Designing a minibinder for a BspA family leucine-rich repeat surface protein

The target is a eukaryotic BspA family leucine-rich repeat surface protein.

Target sequence: MFYYARSFNQDISAWNVSAVITMSHMFTSARSFNQDIGAWDTSAVTCMTYMFAHAFNQDIGSWDVSAVTIMRAMFFSATCFSHTLCSDAWRDSKSNADQTSMWGHGMFTDTNGGGIC

Starting binder: QPPRLSERIGRANEIIARYLGGRGDQVAAVRSMSAISKLLEENPDPTDEEIAKALPPDTPPRVIEAIRRQ

The predicted pose of the binder on its target:
């Protein structure tokens, strides 16, 4: 049983975010948000804590995450996320960023096959 | 049932995206959406002053009130 009449899902894909430093919590629990923001220029972002907790399934593999130092809980409980993020920047983030609880609690990931290569 | 916190955050962020995105201030829109989502996660009953601090200083009171009422 779900009532989603006014849940955020505005098409913000064309926004210029190149000067943004933090996107922490931006889409936390945004259960209806699923716009394709893969073209965003994230090169200045340093923190993505909780950004997509509980929702989201779009391919952000093209994001430049090389400046991000904190990805804590970024995809916590993102049970529909199914994209594999395989760029050099994404692979390097495993060493360069805090990924505590990034994919969920405990021994198992919460996603639907999504993760970093 | 009362609205889930996620639905309240989503409605607040729709207001922010329409107001700040609509005036072309997309960096401020992202900053404010990030700050409001964090605020509501930590304190689901914030004051108008707490909401105003998460928004640009020229934000009209009507926008602040609309966010609070979600």
């Amino acid at each position: 049983m779900f009532y989603y009449a006014r849940s955020f899902n505005q098409d913000i894909s064309a926004w210029n975010v190149s000067a943004v430093i933090t996107m922490s919590h931006m889409f936390t629990s945004a259960r209806s948000f699923n716009q394709d923001i893969g073209a965003w220029d994230t090169s200045a972002v340093t923190c993505m804590t909780y950004m997509f907790a509980h929702a989201f399934n779009q391919d952000i593999g093209s994001w430049d995450v090389s400046a991000v130092t904190i990805m804590r809980a970024m995809f916590f409980s993102a049970t529909c996320f199914s994209h594999t993020l395989c760029s050099d920047a994404w692979r390097d983030s495993k060493s360069n960023a805090d990924q505590t609880s990034m994919w969920g609690h405990g021994m198992f990931t919460d996603t639907n096959g999504g993760g970093i290569c | 049932q009362p609205p889930r916190l996620s639905e309240r955050i989503g409605r607040a962020n729709e207001i922010i995206a329409r107001y700040l995105g609509g005036r072309g201030d997309q960096v401020a829109a992202v900053r404010s959406m990030s700050a409001i989502s964090k605020l509501l996660e930590e304190n689901p009953d914030p004051t108008d002053e707490e909401i105003a601090k998460a928004l640009p200083p020229d934000t009209p009171p009507r926008v602040i009130e609309a966010i609070r009422r979600q």

Every structure and binding change here is a computed prediction, unconfirmed by measurement.

Round 1. Does K38->R impair binding to the target? Prediction: No; binding is left intact, and the starting design remains the incumbent. On the binder's second helix, K38 only grazes target H25, while arginine rests against it. Binder S6 also gains a hydrogen bond to target R31, but these additions bring no clear benefit.

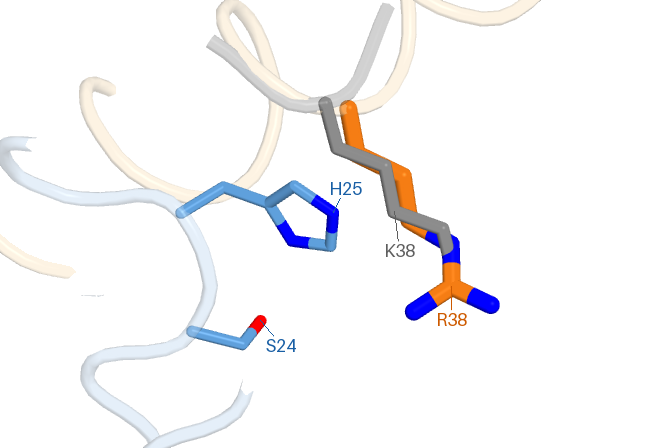
K38->R beside target S24 and H25, with the old side chain gray, the new one orange and target residues blue. Here and below, any dashes link polar atoms that lie close in one sampled model; the text follows the consensus of the predictions, so the two can differ.

Round 2. What is your verdict on R4->D with G10->D: help, hindrance or neither? Prediction: A help, and both are carried forward. On the first helix, G10 hardly reaches target F8. Aspartate hydrogen-bonds to target S7 and the F8 backbone, and lies against F8 and S29. Binder E14 also meets F8, while binder S6 leaves S29. Loop position 4 makes no lasting contact either way, so D10 is the likelier contributor, though it is not tested alone.

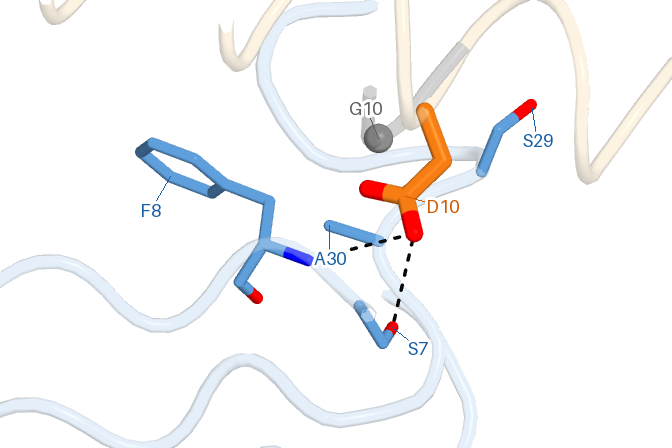
G10->D with target S7, F8, S29 and A30.

Round 3. True or false: the variant with R11->K and V30->R binds less tightly than the incumbent. Prediction: True, far less tightly, and the model cannot place it reliably. Binder R11 has no stable contact to lose, but V30, on the second helix, nestles among target W15, V20 and M26. A long, charged side chain probably suits that hydrophobic patch poorly, though the pairing leaves the blame uncertain.

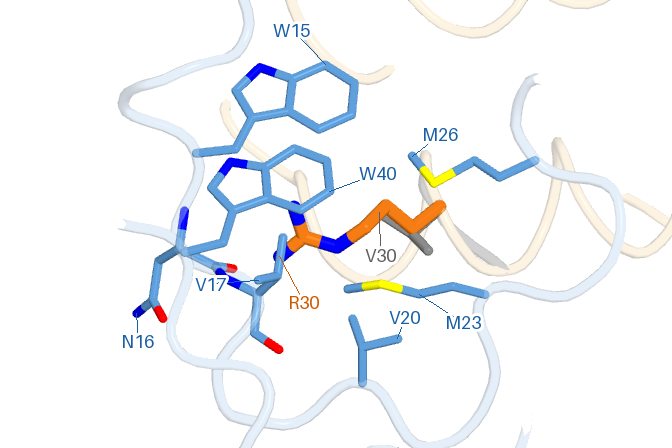
V30->R overlaid on the earlier design's pose, near target W15, V20 and M26.

Round 4. A colleague thinks Q26->H weakens binding; do you agree? Prediction: No, it binds more strongly and becomes the incumbent. Both residues, on the second helix, lean on target W15 and hydrogen-bond to the target's N16 backbone. The unchanged contacts do not explain the gain, although a flat, less flexible ring may sit better against tryptophan.

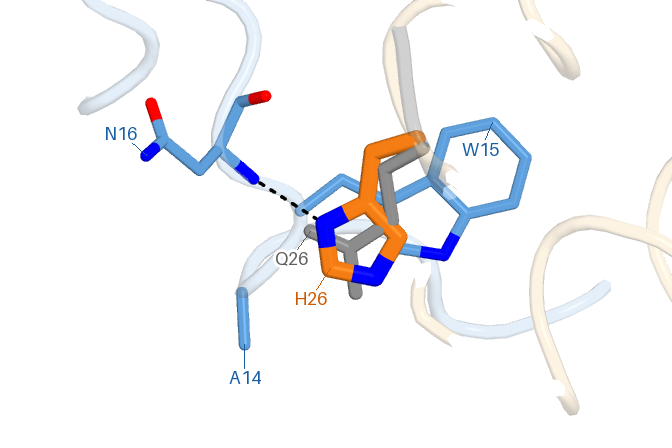
Q26->H with target A14, W15 and N16.

Round 5. Is I9->A a gain-of-affinity substitution? Prediction: No, affinity is about the same, and the incumbent stays. Shortening this first-helix side chain nearly removes its contact with target S29, while binder N13 settles against target F8. The isoleucine contact seems dispensable.

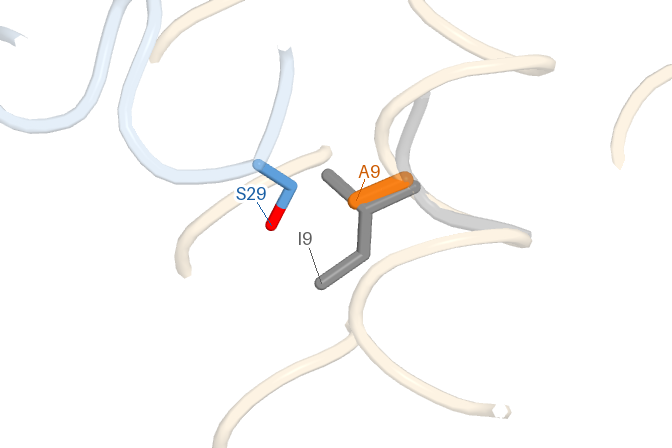
I9->A beside target S29.

Round 6. Do R18->E and E41->Y together impair binding? Prediction: Yes, binding is impaired, so neither is kept. Binder position 18 only brushes target Q10 before and after. On the second helix, E41 hydrogen-bonds to target H25, whereas tyrosine merely skims target T28 and S29. Losing that bond may outweigh new contacts from binder S6 and N13, but the charge reversal at 18 could also matter.

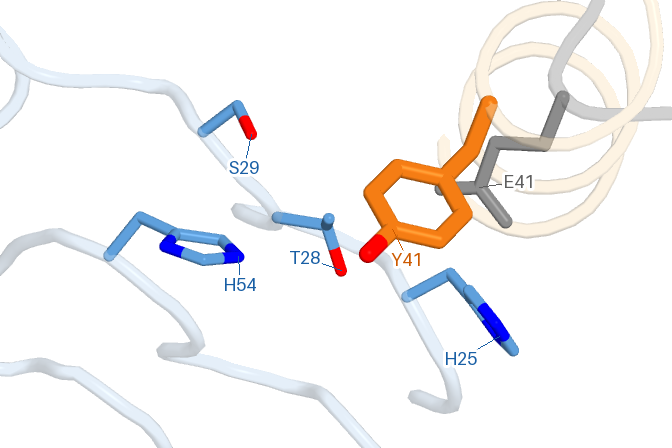
E41->Y with target H25, T28, S29 and H54.

Round 7. Would you call A17->K a help, a hindrance or neither? Prediction: A severe hindrance, leaving no dependable binding pose. The incumbent's A17, on the first helix, tucks against target F8 and W15. Lysine would bring a charge to these aromatic rings, where shedding its surrounding water is probably costly.

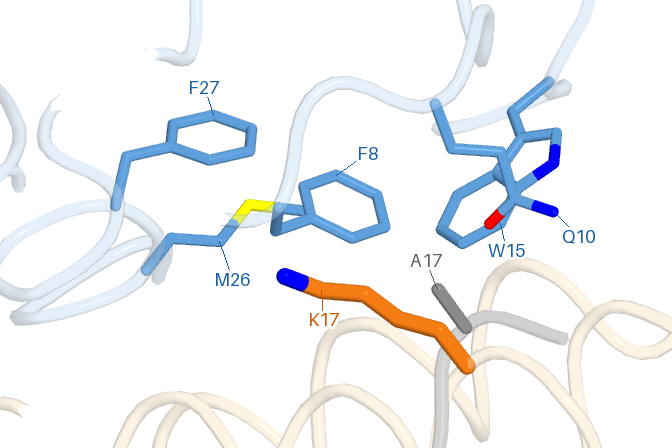
A17->K near target F8, Q10 and W15.

Round 8. True or false: A17->L with Y19->V loosens binding. Prediction: True, by a wide margin. Leucine keeps alanine's contacts with target F8 and W15 and adds Q10, while binder position 19 has no consistent contact either way. Binder S6, N13 and E14 gain contacts, but E41 loses its hydrogen bond to target H25. This hardly explains so large a drop. Leucine's branched shape may fit badly, or Y19 may support the binder's fold.

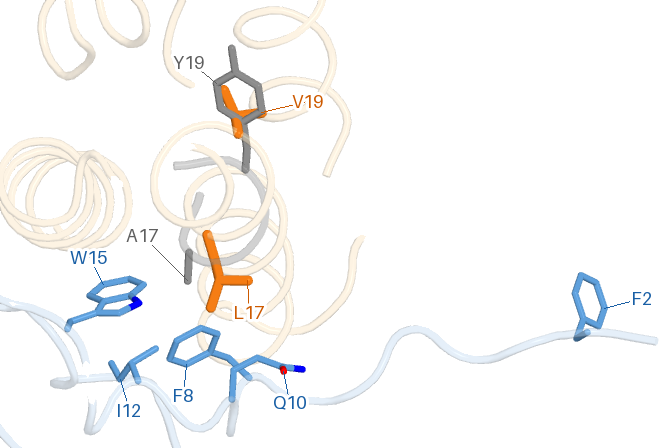
A17->L and Y19->V with target F8, Q10, I12 and W15.

Round 9. Is a colleague right to expect poorer binding from R18->Y? Prediction: No, binding is comparable, and the incumbent is retained. Both side chains, on the first helix, make only glancing contact with target Q10, suggesting that this position contributes little directly.

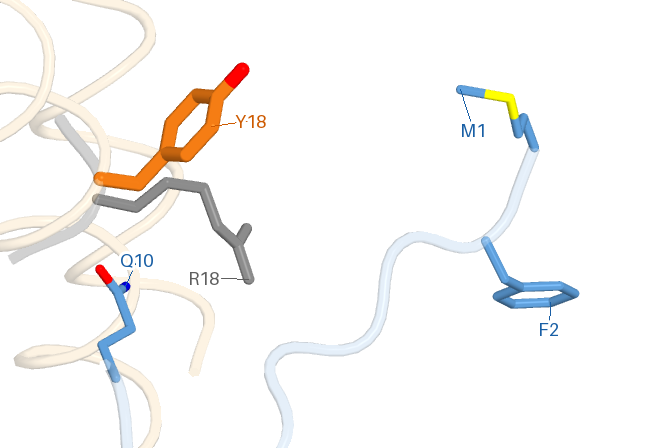
R18->Y near target M1, F2 and Q10.

Round 10. Do V30->Y and S37->N together raise affinity? Prediction: No, they reduce it sharply, and no trustworthy pose emerges. Tyrosine may crowd the space valine fills among target W15, V20 and M26, as arginine may have done. However, binder S37, further along the second helix, touches target H25 and hydrogen-bonds to its backbone, a close fit that asparagine could also disrupt.

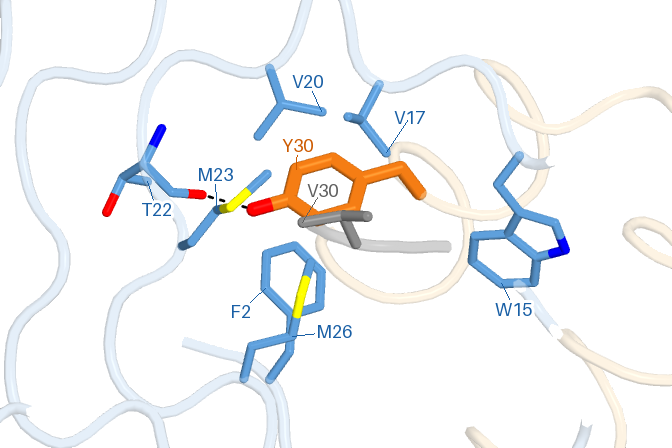
V30->Y among target W15, V17, V20 and M26.

Round 11. Does combining R18->E with H26->P impair binding? Prediction: Yes, severely, and the binder's placement becomes uncertain. Binder R18 is peripheral, but H26 engages target W15 and the N16 backbone. Proline cannot offer that hydrogen bond and may distort the helix, making it the stronger suspect, although R18->E is never tested alone.

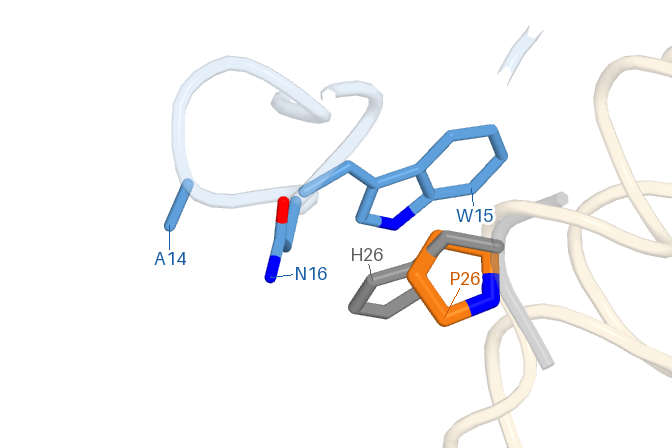
H26->P with target A14, W15 and N16.

Round 12. What is your verdict on E14->D with A29->L? Prediction: A major hindrance, with no convincing complex. On the first helix, E14 lies against target A5 and F8, which the shorter aspartate may not reach. On the second, A29 sits against target W15, where leucine may be too bulky. Either could be responsible.

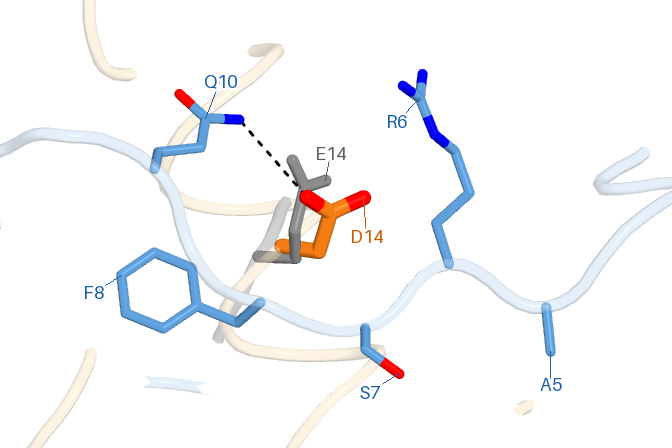
E14->D with target A5, F8 and Q10.

Round 13. True or false: R18->F with M33->A binds less tightly than the incumbent. Prediction: True, much less tightly, with no reliable pose. Binder M33 extends from the second helix to target F8, W15 and M26, and alanine would probably leave a cavity there. Since position 18 tolerates the similar tyrosine, losing methionine is the likelier cause.

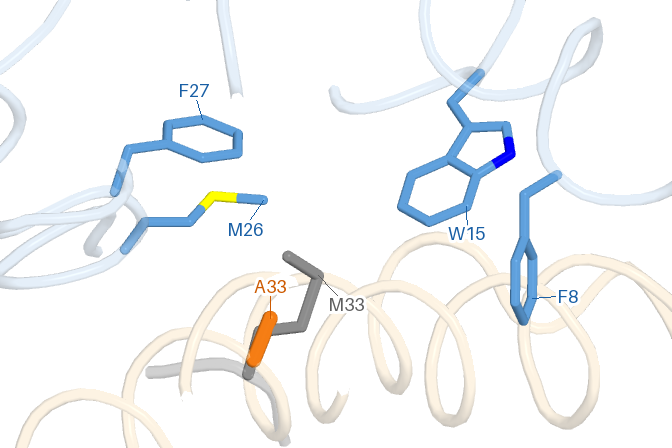
M33->A with target F8, W15, M26 and F27.

Round 14. A colleague expects N13->R with E41->L to bind more poorly; what is your opinion? Prediction: It binds more strongly, and both substitutions enter the incumbent. On the first helix, N13 scarcely reaches target F8 and M26. Arginine stretches along target F8 and F27 and hydrogen-bonds to the backbone of M26 and T28, plausibly using both its hydrocarbon stem and its polar tip. Binder L41 trades the hydrogen bond to target H25 for packing against H25 and T28. The pair gains despite binder I9 leaving target S29 and binder S34 losing a hydrogen bond to target S24.

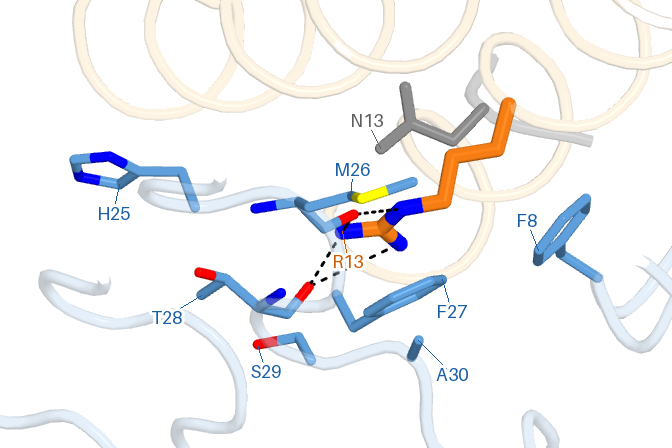
N13->R with target F8, M26, F27 and T28.

Round 15. Is A29->R a gain-of-affinity substitution? Prediction: No, affinity falls steeply, and the model finds no credible arrangement. This time the change at binder position 29 stands alone. Together with the leucine variant, it suggests that there is little room beside target W15 for more than alanine.

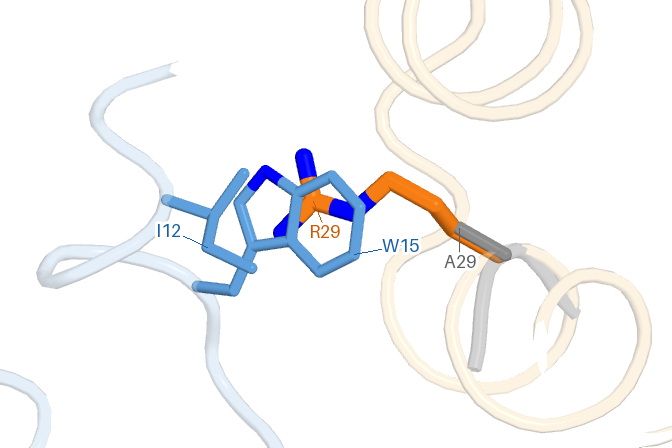
A29->R overlaid on the earlier design's pose, beside target I12 and W15.

Round 16. Do A17->F and L41->E impair binding? Prediction: No, they improve it, and both are kept. Phenylalanine extends alanine's contacts with target F8 and W15 to Q10 and I12. Given the lysine and leucine variants, a flat aromatic ring seems to matter more than size alone. The restored binder E41 gives up leucine's contact with target H25 but hydrogen-bonds to T28. Binder S6 and E14 also gain contacts with target R31 and F8, respectively. Neither substitution's share is isolated.

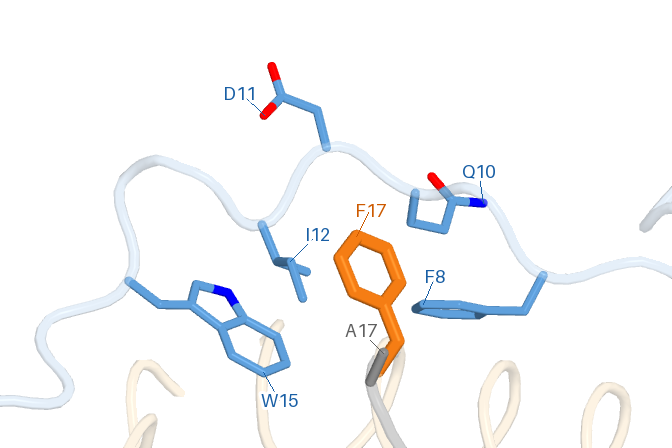
A17->F with target F8, Q10, I12 and W15.

This last incumbent is the best design overall, predicted to bind far better than the start through a confidently modelled interface. It carries R4->D, G10->D, N13->R, A17->F and Q26->H.

Final binder: QPPDLSERIDRAREIIFRYLGGRGDHVAAVRSMSAISKLLEENPDPTDEEIAKALPPDTPPRVIEAIRRQ

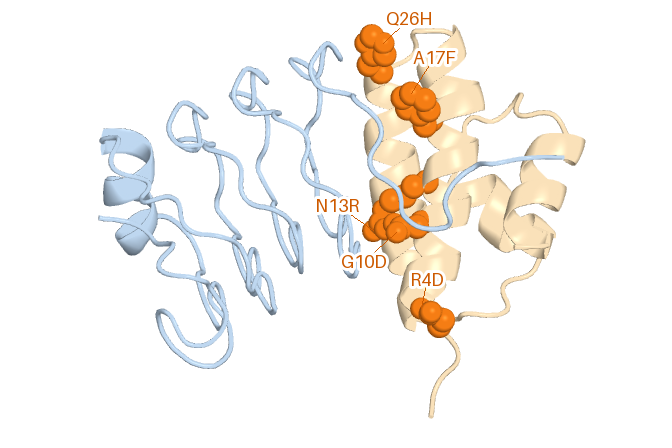
The final complex, with the target pale blue, the binder pale orange and side chains that differ from the start as orange spheres.

The predictions favor two helices covering the hydrophobic loop surface formed by target F8, W15, V20 and M26. At its center, they favor an aromatic ring at binder position 17, alanine at 29, a compact valine at 30 and a long, nonpolar methionine at 33, with histidine at 26 beside target W15.

Around that core, they favor polar side chains that reach the target's backbone: binder D10 to F8, R13 to M26 and T28, H26 to N16, S34 to S24 and S37 to H25. In the final model, binder D4 also forms a salt bridge with target R31. Binder positions 9, 18 and 38 tolerate the single substitutions tried, and both glutamate and leucine at 41 appear in improved designs.

The predictions argue against lysine at binder position 17 and arginine at 29. Less certainly, since these come paired with other substitutions, they disfavor leucine at 17 or 29, bulk at 30, a shortened side chain at 33 and proline at 26.